The binder covers a broad stretch of its target, a 2'-5' RNA ligase from Nocardioidaceae, lying across exposed strands and the loops and helices around them. This surface mixes aromatic and aliphatic patches with histidines, threonines and scattered charges.

Target sequence: MTIIGVAIPVPDPYGSLLREKRAEFGDPMAETIPSHVTLMPPTEVADGELDAVRGSLERASATLPAFPMRLRGTGTFRPVSPVVFVAVSQGISYTEMLAQCVRDALDSPEPQFPFHPHVTVAHNLDDRSLDRAYEELADFECRFTVSEFALYHHQDDAGWVPQQSFALGAD

Starting design, a 67-residue minibinder: QEELIEELKKALDWPNLDPYTRAYLAFLLERVLRNGDGPFDEDEIAYVRRIIREARKGPKFEPFEDF

The binder meets the target with its second and third helices, the loop between them and a C-terminal tail. All structures and binding effects here, however believable, are computed and not measured. Every swap is in the binder, and each mutant is compared with the parent sequence, meaning the best design up to that point.

The A23D/R31K/R34I mutant is predicted to lose much of its affinity for the target, and no reliable pose emerges. All three swaps lie in helix 2. Ala23 grazes target Thr76 and Phe77, where a carboxylate could be costly to bury. Arg31 only brushes the target, while Arg34 makes a salt bridge to target Asp139 that isoleucine cannot replace. The blame cannot be divided among them.

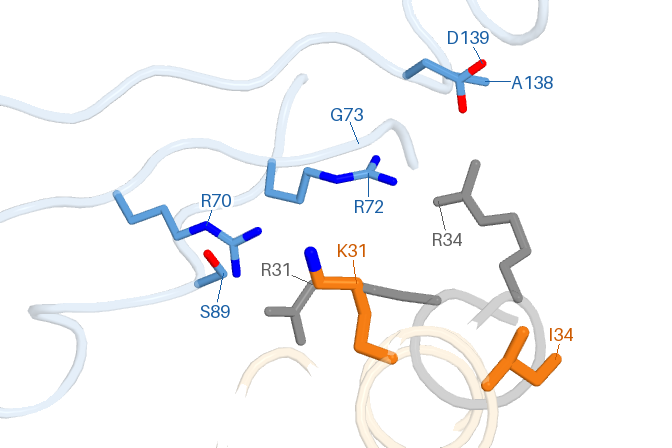
R31K and R34I near target Arg72, Ser89 and Asp139, with old side chains gray, new ones orange and target residues blue. Here and below, any dashes link polar atoms that lie close in one sampled model; the text counts only contacts that most of the models share.

The A23V/N35F substitution enhances predicted affinity, and this mutant becomes the parent sequence. Val23 packs against target Phe77 and Val80, where alanine made little contact. At the end of helix 2, Phe35 lies against target Arg72, whereas asparagine had no steady partner. Valine plausibly fills a greasy gap, and aromatic rings pair well with arginine, so either could be helping.

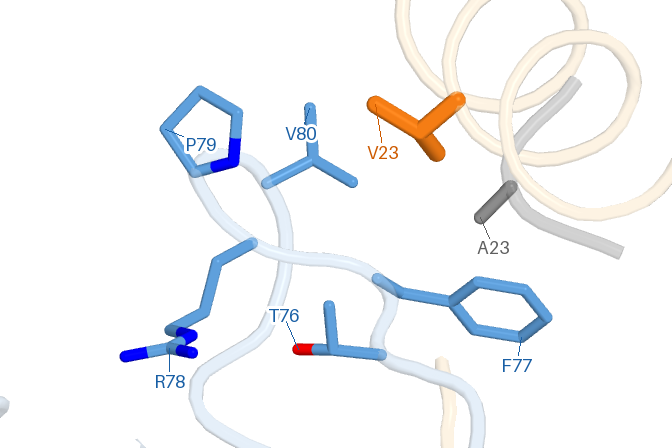
A23V beside target Thr76, Phe77 and Val80.

F61A/E65K in the binder's tail is expected to leave affinity about where it is, so the parent sequence stays. Phe61 barely reaches target Phe113, and alanine only grazes target Gln112. Neither glutamate nor lysine at position 65 holds a contact. These side chains seem to contribute little here.

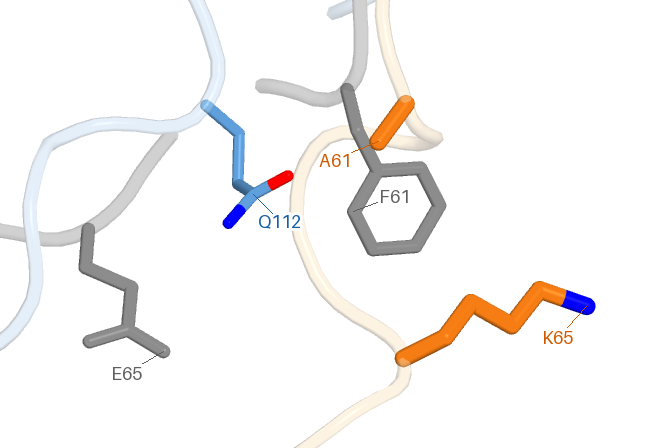
F61A and E65K with target Gln112, the old binder overlaid on the new pose.

With Y24D/R31I, the binder likely ranks far below the parent sequence, and the model cannot place it confidently. Tyr24 in helix 2 packs against target Phe77 and His116 and hydrogen-bonds to the histidine, while Arg31 bonds to the backbone of target Arg72. Aspartate offers no ring and isoleucine no side-chain hydrogen bond, so both swaps are suspects.

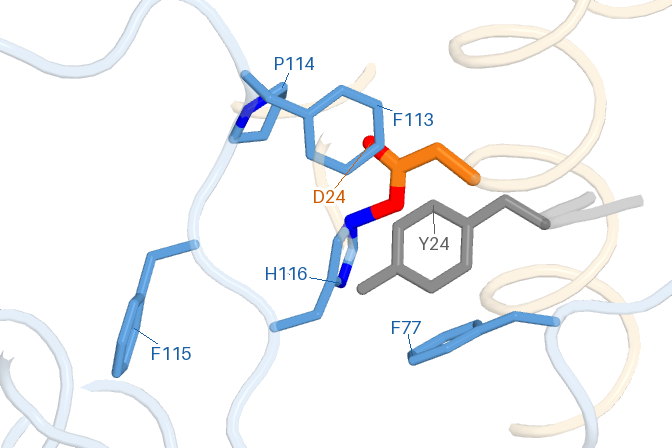
Y24D among target Phe77, Phe113 and His116.

The R34Y/R50Y/F67S mutant is predicted to bind far more weakly, with no dependable pose. Phe67, the binder's last residue, fills a pocket lined by target Val6, Ile33, His36, Pro42, Tyr152 and Trp160, among others. Serine would leave that space largely empty, my best guess at the cause. However, Arg50 in helix 3 also gives up its salt bridge to target Glu96, and position 34, only lightly engaged here, loses its charge.

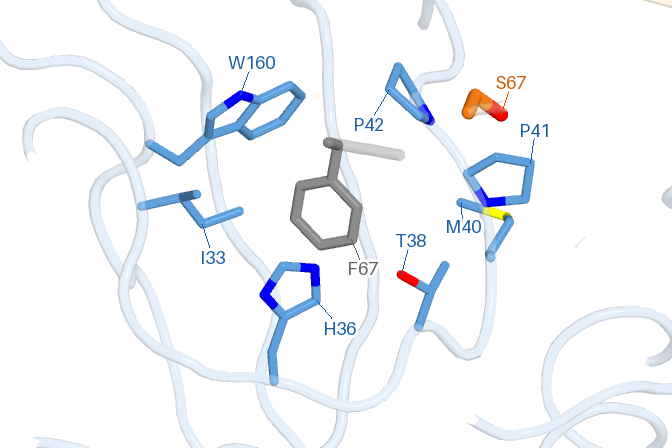
F67S near target Ile33, His36, Pro42 and Trp160, with the mutant overlaid on the earlier pose.

The Y24S/D43L substitution sharply reduces predicted affinity and leaves the binding mode uncertain. Serine removes the ring lying against target Phe77 and His116. Asp43, early in helix 3, hydrogen-bonds to the backbone of target Ile92 and Ser93 and to the serine's side chain. A carboxylate suits the exposed backbone amides at the start of a target helix, and leucine cannot satisfy them. Either loss might be enough.

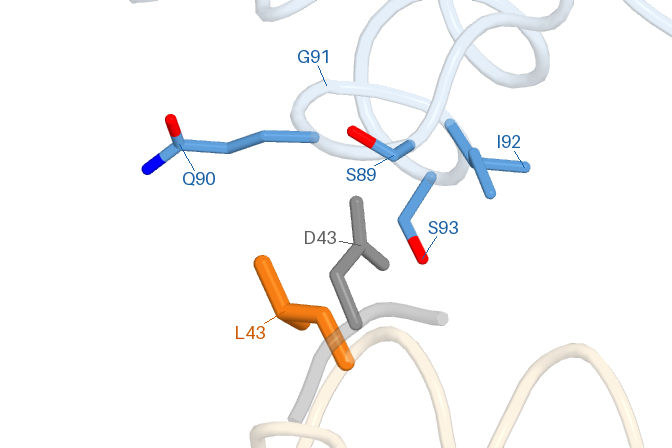
D43L near target Gly91, Ile92 and Ser93, with the mutant overlaid on the earlier pose.

P19V/E44R/E62D/D66I in the binder is expected to lower affinity. The clearest change is in the tail, where Asp66 forms a salt bridge with target Arg22 and a hydrogen bond with target Thr120, while isoleucine holds no contact. Val19 packs better on target Val80, Arg44 retains glutamate's contacts with target Ser89 and Ile92, and position 62 has little contact either way. The lost polar bonds are thus the likeliest explanation.

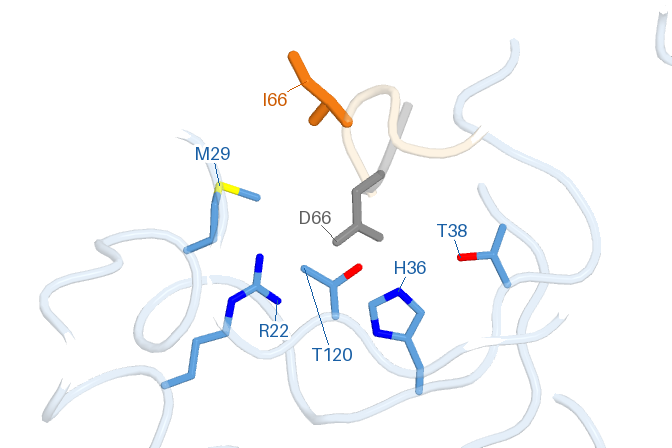
D66I near target Arg22, His36, Thr38 and Thr120.

With D41E/Y47K, the binder likely falls far behind the parent sequence, and no convincing complex forms. Asp41, in the loop before helix 3, only skims target Ser89 and Gln90. Tyr47, within that helix, packs on target Ile92 and hydrogen-bonds to the backbone of target Phe115. Lysine would bring a charge to this hydrophobic spot, which may be the larger problem.

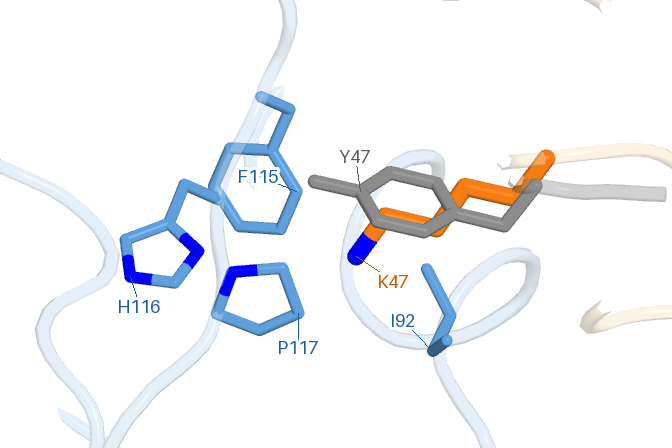
Y47K near target Ile92, Phe115 and His116, with the mutant overlaid on the earlier pose.

The R34K/Y47L/P59K/E62P mutant is predicted to gain affinity, and all four swaps carry forward. Where arginine made only glancing contact, Lys34 forms a salt bridge with target Asp139 and bonds to the backbone of target Ala138. Leu47 still packs on target Ile92 but drops the tyrosine's hydrogen bond, suggesting that nonpolar contact is what matters there. Lys59 and Pro62 in the tail have no steady partners, though an indirect effect is possible.

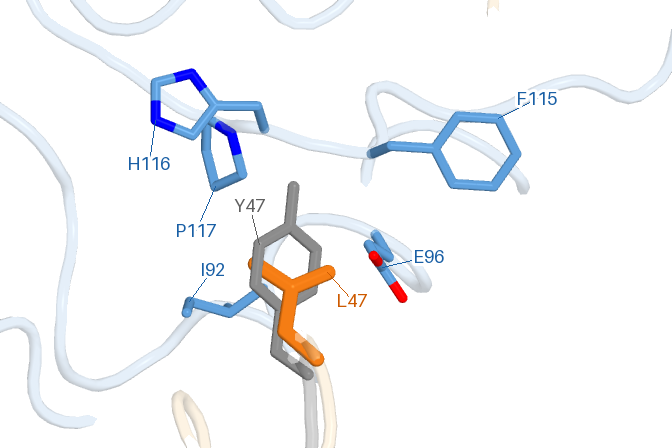
Y47L near target Ile92, Glu96 and Phe115.

The Y20M/D37E substitution raises predicted affinity and becomes the new parent sequence. In helix 2, Tyr20 rests on target Val80, whereas the flexible methionine reaches target Phe77. Loop position 37 has no steady contact before or after. Meanwhile the binder's Phe64 trades target His116 for His123, and Asp66 loses a bond to target Thr38. These mixed shifts don't clearly explain the gain.

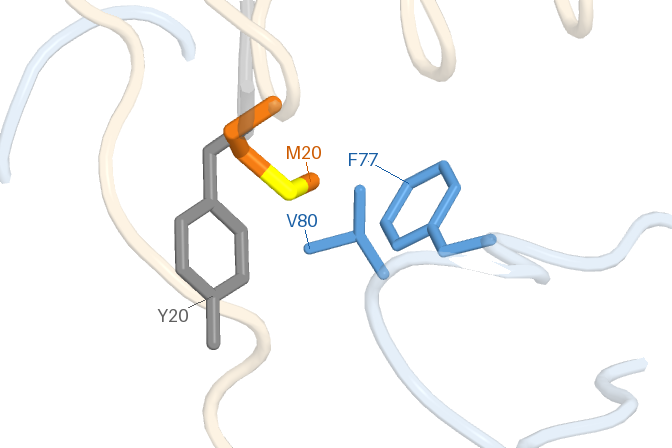
Y20M beside target Phe77 and Val80.

E30Y/F64R in the binder is expected to lower affinity substantially. Position 30 in helix 2 barely meets target Tyr134 with either side chain. In the tail, Phe64 nestles among target Phe77, Val83, His118 and His123. Arginine keeps Phe77 but leaves the others, touching target Phe113 and hydrogen-bonding to target Ser81 and Pro114 instead. The new bonds apparently fail to pay for the lost aromatic packing.

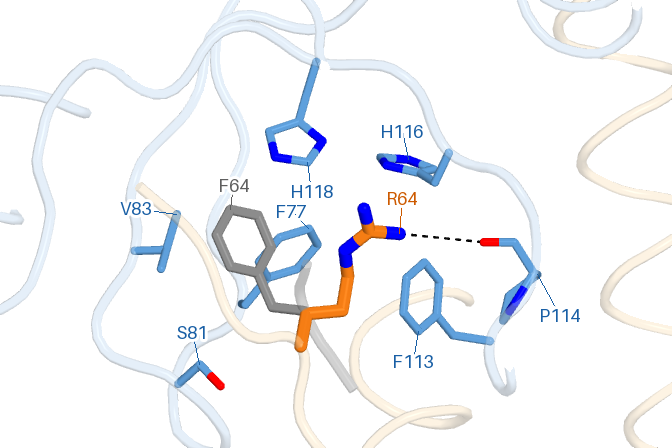
F64R among target Phe77, Ser81, Val83, Phe113 and His118.

With F27H/E54A/F61A, the binder likely ranks above the parent sequence, and it takes over that role. His27 in helix 2 keeps target Phe77 and Phe85 but drops phenylalanine's contacts with target Gly75, Ala87 and His116. Ala54 in helix 3 adds target Pro114 to its contact with Phe113, and Ala61 moves from Pro114 to Phe113. The binder's Thr21 and Tyr24 now reach that ring too. Smaller side chains may let this target loop settle differently. Since F61A appeared in a neutral mutant earlier, it may just be a passenger.

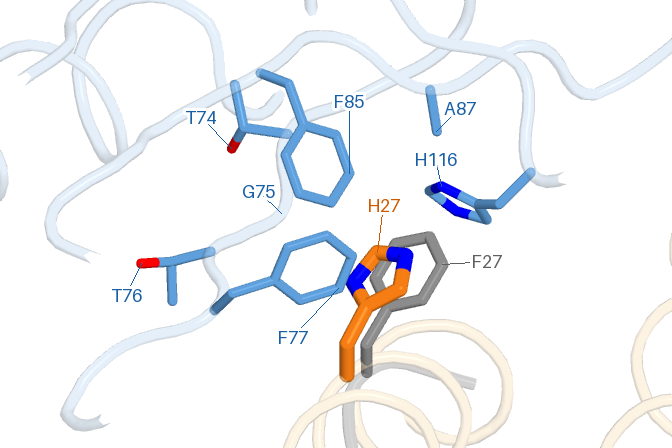
F27H near target Gly75, Phe77, Phe85 and Ala87.

The V23S/K34M mutant is predicted to suffer a large drop in affinity. Ser23 still touches target Phe77 and gains hydrogen bonds to the backbone of target Phe77 and Arg78, but it loses target Val80. Met34 abandons the salt bridge to target Asp139 and finds no replacement. The result fits a preference for a nonpolar residue at 23 and a positive one at 34, without separating the two.

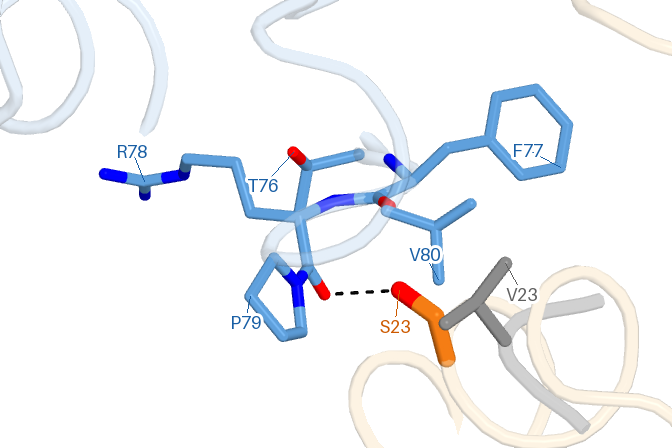
V23S beside target Phe77, Arg78 and Val80.

The D43K/F67P substitution greatly reduces predicted affinity, and no trustworthy pose remains. Lysine reverses the charge of a side chain that hydrogen-bonds to target Gly91, Ile92 and Ser93. Proline is too short to fill the pocket around target Ile33, Tyr152 and Trp160 as phenylalanine does. Both swaps disturb apparent anchors, so neither can be singled out.

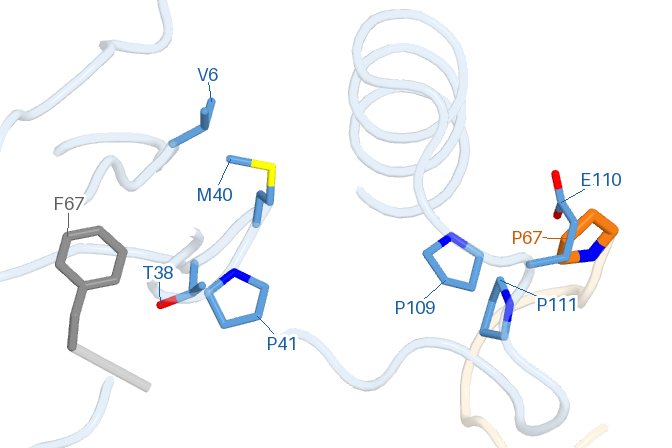
F67P near target Val6, Thr38, Met40 and Pro41, with the mutant overlaid on the earlier pose.

E30N/P39G in the binder is expected to raise affinity, and both swaps are kept. Asn30 grazes target Tyr134 just as glutamate did, and Gly39 preserves proline's backbone hydrogen bond to target Arg72. The contacts don't account for the improvement. Glycine might relax the loop between the helices, but that is a guess.

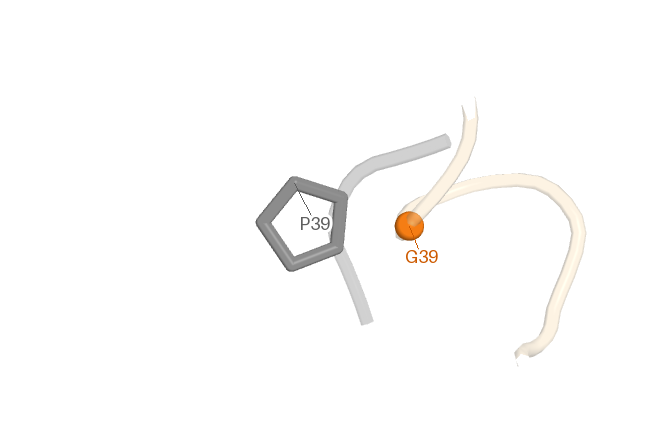
P39G in the binder's loop, with no target residue close enough to be drawn.

With R31Y/L47M/R50D/I51M, the binder likely ranks below the parent sequence. Tyr31 retains arginine's bond to the backbone of target Arg72 and its packing on target Ala87. In helix 3, Met47 and Met51 keep the old contacts and add target His116. Asp50, however, loses the salt bridge to target Glu96 and brings a like charge toward it, a plausible cause. The binder's Gly39, Asp43 and Asp66 also each shed a hydrogen bond, although Asp66 gains a salt bridge to target Arg22.

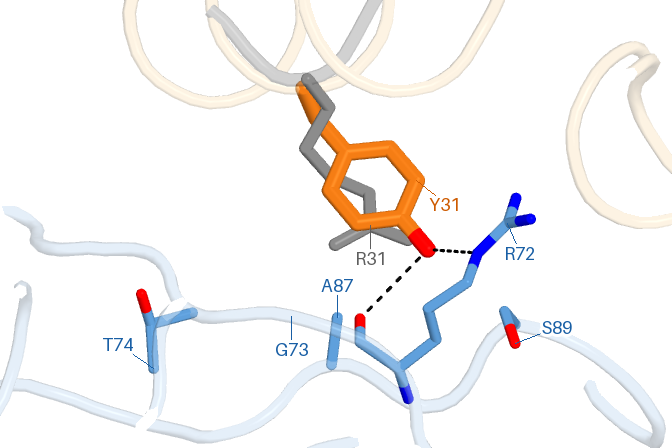
R31Y near target Arg72, Thr74 and Ala87.

The best design overall is therefore the one made by adding E30N/P39G. It carries Y20M/A23V/F27H/E30N/R34K/N35F/D37E/P39G/Y47L/E54A/P59K/F61A/E62P, has a confidently modelled interface and is predicted to bind far better than the starting design.

Final sequence: QEELIEELKKALDWPNLDPMTRVYLAHLLNRVLKFGEGGFDEDEIALVRRIIRAARKGKKAPPFEDF

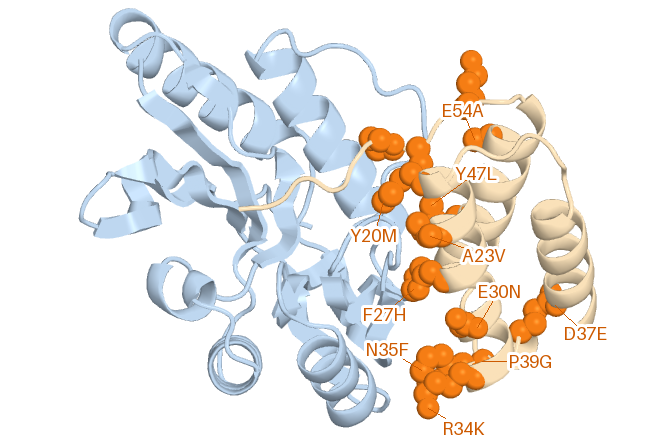
The whole final complex, with the target pale blue, the binder pale orange and side chains that differ from the start as orange spheres.

So what does this target want? Every mutant combines several swaps, so the preferences at single positions are inferences. The predictions favor a tail with Phe67 in the pocket by target Trp160, Phe64 against target Val83 and His118, and Asp66 bonding to target Thr120 and its polar neighbors. In helix 2, they favor nonpolar Met20 and Val23 over target Phe77 and Val80, rings at 24 and 27, Lys34 facing target Asp139, and Phe35 against target Arg72. In helix 3, they favor Asp43 at the start of the target helix bearing Ile92, hydrophobic Leu47 on that isoleucine, Arg50 opposite target Glu96, and Ile51 with a small Ala54 against target Phe113 and Pro114.

The predictions argue against shrinking the aromatics at 24 and 67, putting polar or charged groups at 23 or a charge at 47 or 64, and removing or reversing the charges at 34, 43, 50 and 66. Extra hydrogen bonds are no guarantee either: the mutants carrying Ser23 and Arg64 both gain some, give up nonpolar contacts and are predicted to bind far worse.